Minibinder variants against a Porphyromonas protein

The target was a carbohydrate-binding domain-containing protein from Porphyromonas.

Target sequence: MTPDTPIIPFLPVLDALDLTSNEVLMEEKALRLPIMTNNWPAQHGYMPLTCVDLAYTDTGLYLRFYSRGRGLKATISEDGGRVHLDSCVEAFLRMPGEDRYYNFEFNCIGACDASHRLSREESEPLTPADYLEIRRAASERRDTVFEQRQGIQSFWVSVKVSWRILGLIRSSQIPDHIEGNFYKCGDETVIPHFASWQPIHSAEPDFHRPESFARLNLASRD

Starting binder: DSADTPEGDRAVVRDIARLWSEAWVEQGKTWAEVEAFLRSLGSDDADVAVFREEFDQAEREHRARQ

This is the structural model for those sequences.
Amino acid sequence: MTPDTPIIPFLPVLDALDLTSNEVLMEEKALRLPIMTNNWPAQHGYMPLTCVDLAYTDTGLYLRFYSRGRGLKATISEDGGRVHLDSCVEAFLRMPGEDRYYNFEFNCIGACDASHRLSREESEPLTPADYLEIRRAASERRDTVFEQRQGIQSFWVSVKVSWRILGLIRSSQIPDHIEGNFYKCGDETVIPHFASWQPIHSAEPDFHRPESFARLNLASRD
Amino acid sequence: DSADTPEGDRAVVRDIARLWSEAWVEQGKTWAEVEAFLRSLGSDDADVAVFREEFDQAEREHRARQ
């Protein structure tokens, strides 16, 4: 039996909660996806335990990542920096009918790098004003930078991306589906690693593979 | 935040263990393979015990659907 297409639930109460306070609601009601595919095990055998919870409202898409594994790194505190070098979680999203996709990348202290792009090489970074529409909270404080923490470590990143960032002017334009993939990486962590929700078929680690994106339905609001 | 207390941290680990165990059982993984994976993360005995409970439950539920 083939798995059904995942459904992102409509949870309008999220707009009334702080991002730091939505854990129980997301655990109980959100779509939960395991980020458990290691596409390059010969090159990078290590993979931490990571998942992402998804829900939406009339104002945006909510994501909550959780990861547990060996060590943490957080050296990038500024938006637009190379957060993928740290302990990092990612959402790549494409709206229906679009050629371009968005990459949203967050390190474990909540610094964000985001662009609207056709490929790894052809991109338009989001602006400082756009970053105000990407609300974030993390288990670590944004001003807490560190090269390495050792041992078993957990972190979470709680995110809201407004529909305006994804190109919508009003809630009537919210589609019945989106496409995407979700990732965990740490390119310069003690043990470099690369994991995805949906499989990627490439010789080397490469998350910029929109052919790997899978459909995510949005539950009816009515 | 429930992740900031010992009880809350264990609840979060249990939720992850349930999600991953359901997937592992559908993939046909054995507990030996899962335990080896968890040890490769540096998981301690407390985490492994939580995962064992959820893996066993997922196996029972999968078997009941057969």

All structures and effects on binding were computed, not measured.

Round 1 tested W20L. The short version: likely much worse binding. In binder helix 1, W20 had rested against target P34, I35, M36, M47, L49 and T50 and hydrogen-bonded to the T50 backbone. Leucine kept only P34 and M36, and the binder shifted. This design apparently depended on the indole's reach and hydrogen bond. The start remained the baseline.

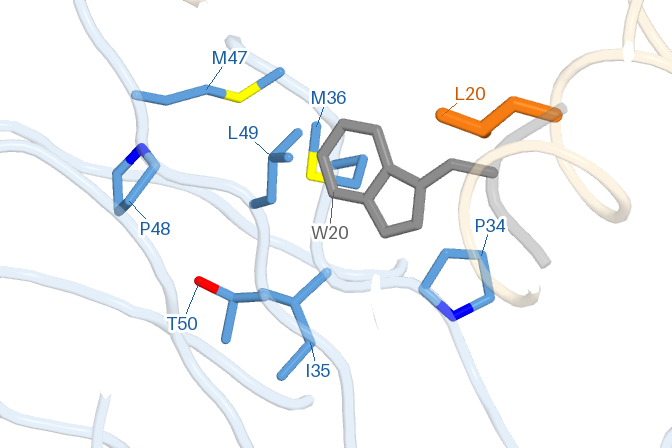
W20L near target P34, M36 and T50, with the old side chain gray, the new one orange and target residues blue. Dashes in these pictures mark polar contacts in a single prediction; the discussion ignores those that don't recur across predictions.

In round 2, the binder with W20I was a weaker predicted hit than the baseline. Isoleucine also reached only target P34 and M36, and its side chain cannot donate a hydrogen bond. The contacts did not clearly explain why it cost less than leucine.

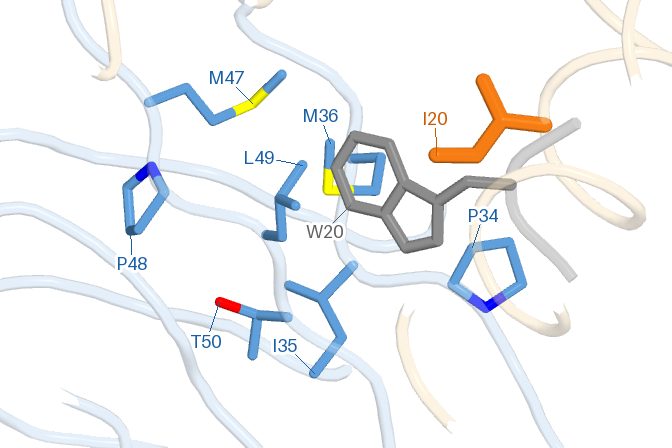
W20I beside target P34, M36, L49 and T50.

Round 3 combined D9N and F51L, in summary a large predicted setback. Binder D9 lost its salt bridge to target R68, and position 51, in helix 3, lost contact with target L49. Neither replacement found a steady partner, so either loss could have been responsible.

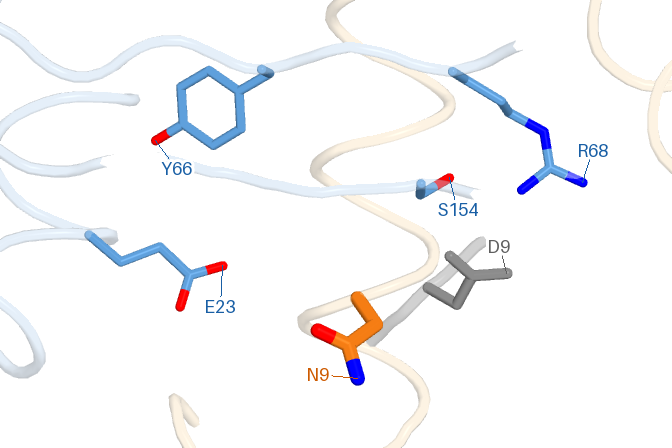
D9N with target Y66, R68 and S154.

Round 4 tried L19W, by the model's reckoning a much weaker binder than the baseline. Binder L19, in helix 1, had lain against target R32 and P34. The variant could not be placed reliably, suggesting too little room for an indole.

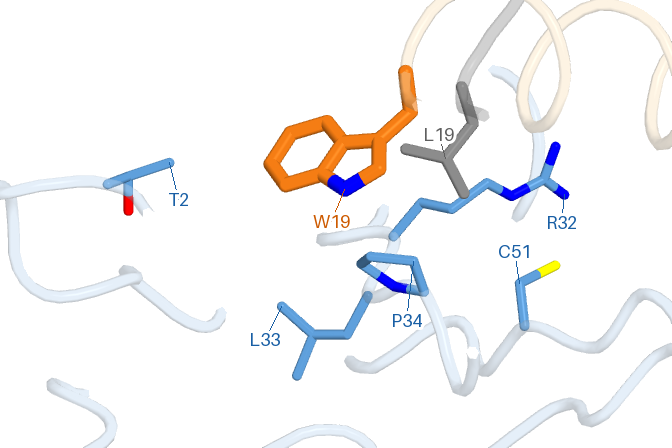
L19W near target R32, P34 and C51.

Round 5 paired I16T with F37E, and one would expect this variant to bind far more weakly. Binder I16 had touched target L49, C51 and Y66, while F37, in helix 2, had met target M47 and L49. No dependable complex emerged. Both substitutions brought polarity to a largely hydrophobic patch, a plausible cause.

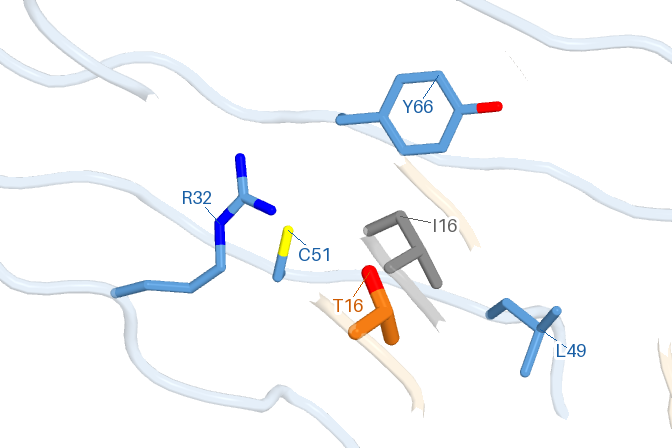
I16T with target L49, C51 and Y66.

For A23L in round 6, the short version was likely much worse binding. Binder A23, in helix 1, had sat against target M36, and the variant's placement was uncertain. Leucine may have crowded a spot suited to a methyl group.

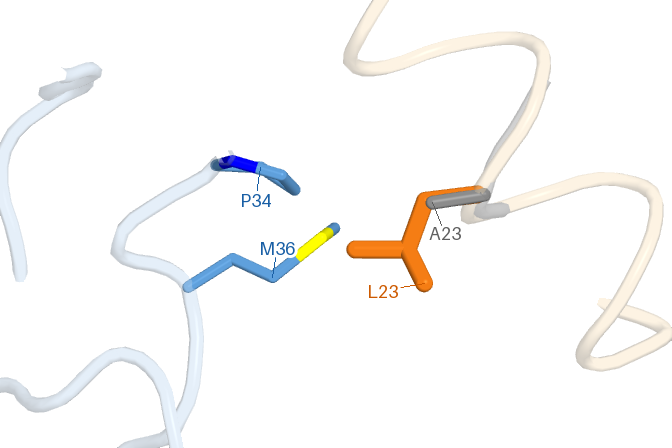
A23L laid onto the baseline's pose, beside target P34 and M36.

In round 7, the binder with L19V was a much stronger predicted hit. Valine kept target R32 and P34 and added C51. Elsewhere, binder D9 gained a hydrogen bond to target S154 and binder D15 met target Y66, though a few other contacts lapsed. Given the tryptophan result, a compact side chain probably let helix 1 seat better. This variant became the baseline.

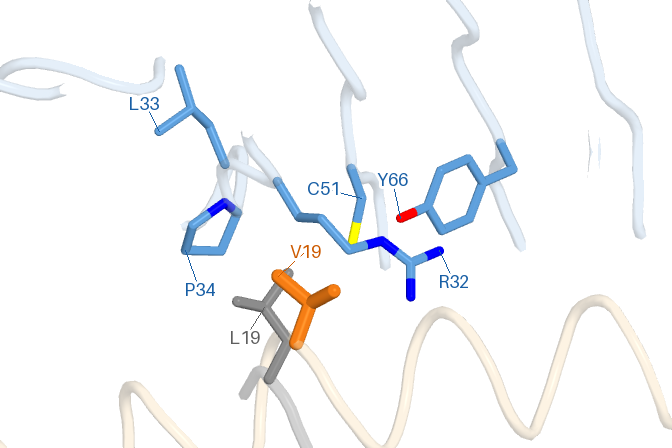
L19V among target R32, P34 and C51.

Round 8 combined D1V and W20L, in summary a neutral change in the prediction. Binder position 1, in a loop, only grazed the target with either residue. L20 lost target M47 and the T50 hydrogen bond but, unlike in round 1, held L49 alongside P34 and M36. V19 may have made leucine tolerable, although D1V's part was not isolated. Neither substitution was kept.

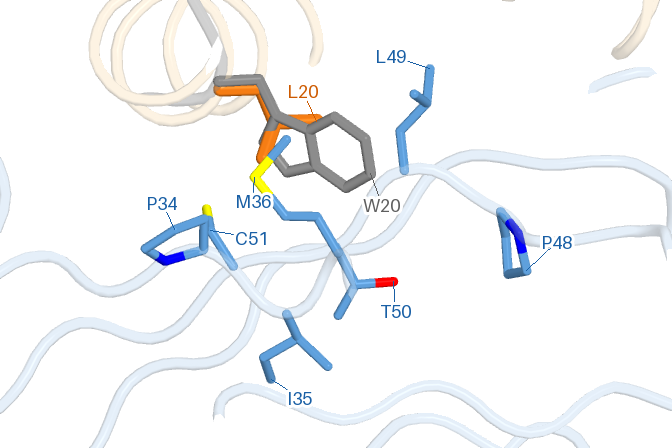
W20L with target P34, M36, L49 and T50.

Round 9 tried S40Y, by the model's reckoning about as good a binder as the baseline. Serine, in helix 2, had brushed target R70, and tyrosine only skimmed G45, Y46 and R70. The ring apparently buried little surface, and it was not retained.

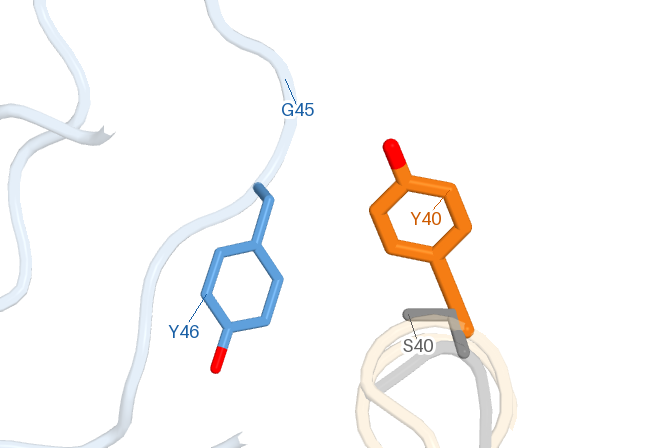
S40Y beside target G45 and Y46.

Round 10 paired W20H with D47S, and one would expect much weaker binding than the baseline's. Binder D47, in helix 3, had formed a salt bridge with target R68. Serine removed that charge, while histidine offered less hydrophobic surface to target P34, M36, M47 and L49. Either could explain why no reliable binding arrangement was found.

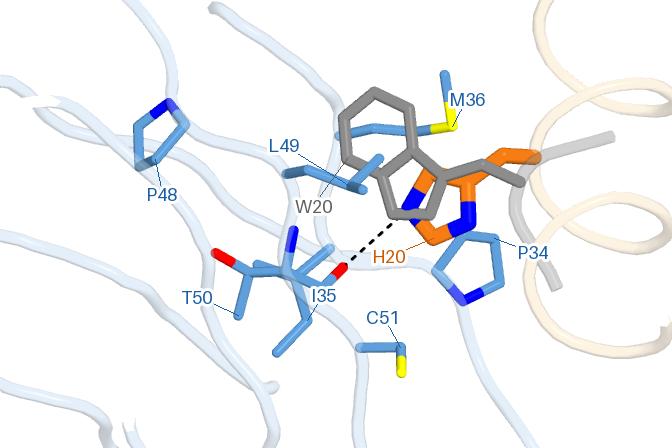
W20H near target P34, M36, L49 and T50.

For D1E with D47G in round 11, the short version was likely much worse binding. The complex could not be modelled confidently. Binder D1 had hardly reached target S139, so suspicion fell more on D47G, which removed a partner of target R68 and may have loosened helix 3. The effects were not separated.

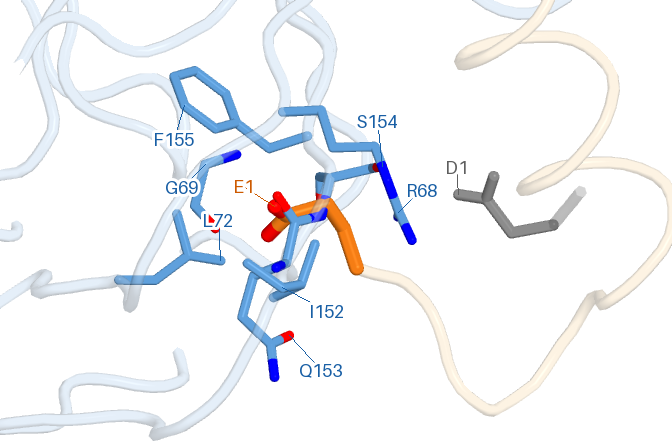
D1E laid onto the baseline's pose, with target R68, I152 and S154.

In round 12, the binder with V12M and L41M was a stronger predicted hit. In helix 1, V12 had touched target S154, whereas the longer methionine also reached Y66, F155 and W156, aromatic partners that suit its flexible thioether. In helix 2, M41 kept target Y46 and gained M47, giving up L49 and a backbone hydrogen bond to R70. Neither substitution could be credited alone, and both entered the baseline.

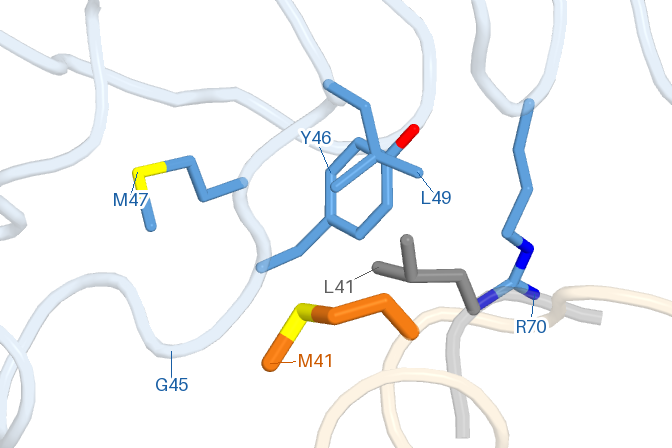
L41M among target Y46, M47, L49 and R70.

Round 13 tested I16E, in summary a large predicted setback. Binder I16 had nestled against target L49, C51, Y66 and S67, and the variant had no trustworthy placement. Burying a carboxylate there was probably costly, consistent with round 5.

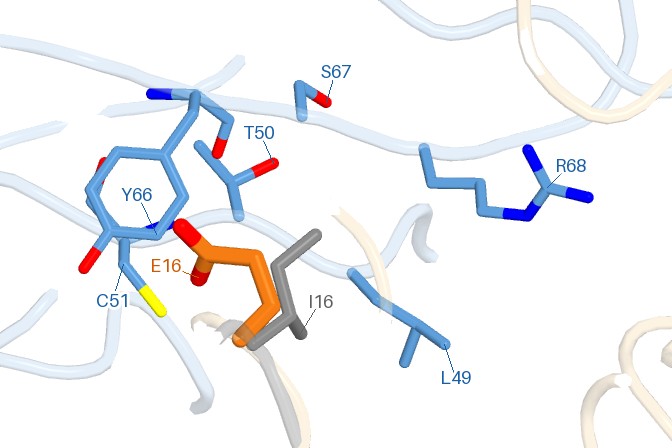
I16E laid onto the baseline's pose, near target L49, C51, Y66 and S67.

Round 14 combined M12V and D15K, by the model's reckoning on a par with the baseline. Valine gave up target F155 and W156. In helix 1, D15 had formed a salt bridge with target R32 but lay near the acidic E23 and E27; lysine instead paired with target E27 and D53. Better charge matching may have offset the lost packing. The baseline stood.

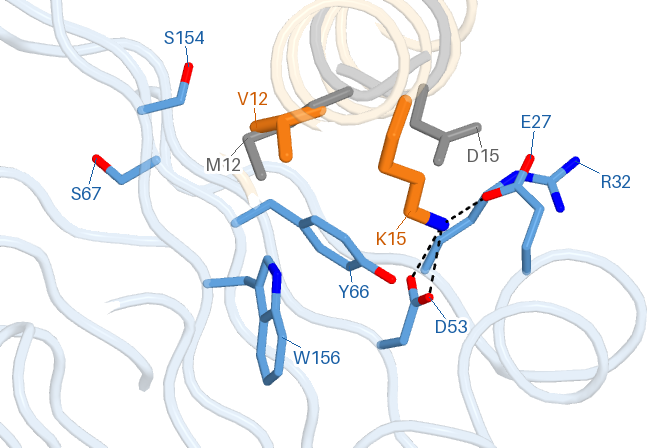
D15K and M12V with target E27, R32, D53, Y66 and W156.

Round 15 paired W20L with M41Q, and one would expect about equally tight binding. L20 again held target P34, M36 and L49 without the T50 hydrogen bond. Q41 stayed against target Y46 and hydrogen-bonded to the backbones of G45 and M47, possibly compensating. Neither substitution was carried forward.

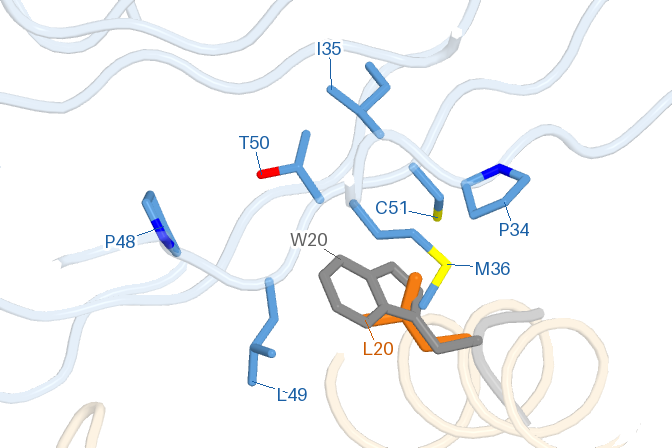
W20L beside target P34, M36, L49 and T50.

For V13Q with D47Q in round 16, the short version was likely much worse binding. Binder V13 and D47 had both leaned on target R68, and the variant could not be positioned with confidence. Losing the charge at 47 or the small nonpolar contact at 13 may have left that arginine poorly accommodated.

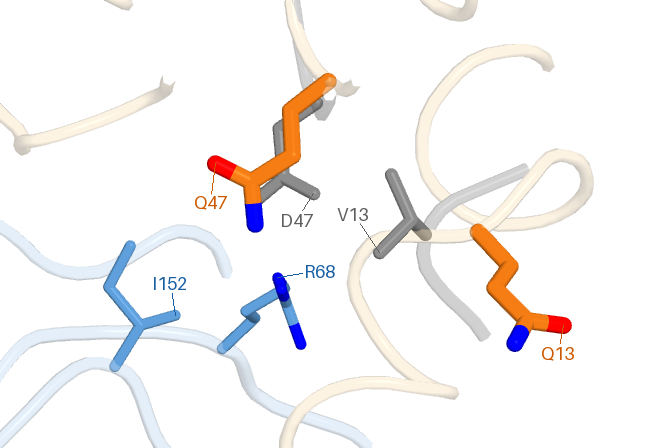
D47Q and V13Q laid onto the baseline's pose, near target R68 and I152.

The best design was that of round 12, carrying V12M, L19V and L41M, and it was predicted to bind far better than the start.

Final binder: DSADTPEGDRAMVRDIARVWSEAWVEQGKTWAEVEAFLRSMGSDDADVAVFREEFDQAEREHRARQ

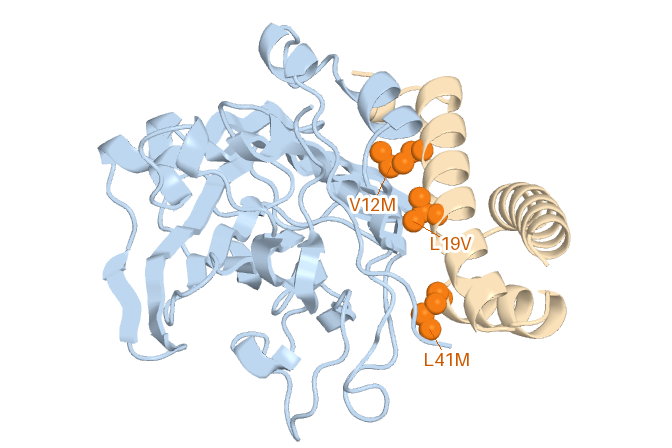
The whole final complex, with the target pale blue, the binder pale orange and the V12M, L19V and L41M side chains as orange spheres.

Overall, the predictions favored a closely fitted hydrophobic face on binder helix 1: I16 against target L49, C51 and Y66, a compact V19 beside target R32 and P34, and a small A23 at target M36. Tryptophan was the safest choice at binder position 20, with leucine tolerated only alongside V19 and other substitutions. Binder M12 and M41 were favored as a pair, though neither appeared indispensable. Paired substitutions also supported keeping the binder's acidic D9 and D47 and nonpolar V13 around target R68, and its aromatic F37 and F51 over target L49. The changes to avoid, by these predictions, were added bulk at binder positions 19 and 23, a negative charge at 16 and, probably, removal of the acids facing target R68.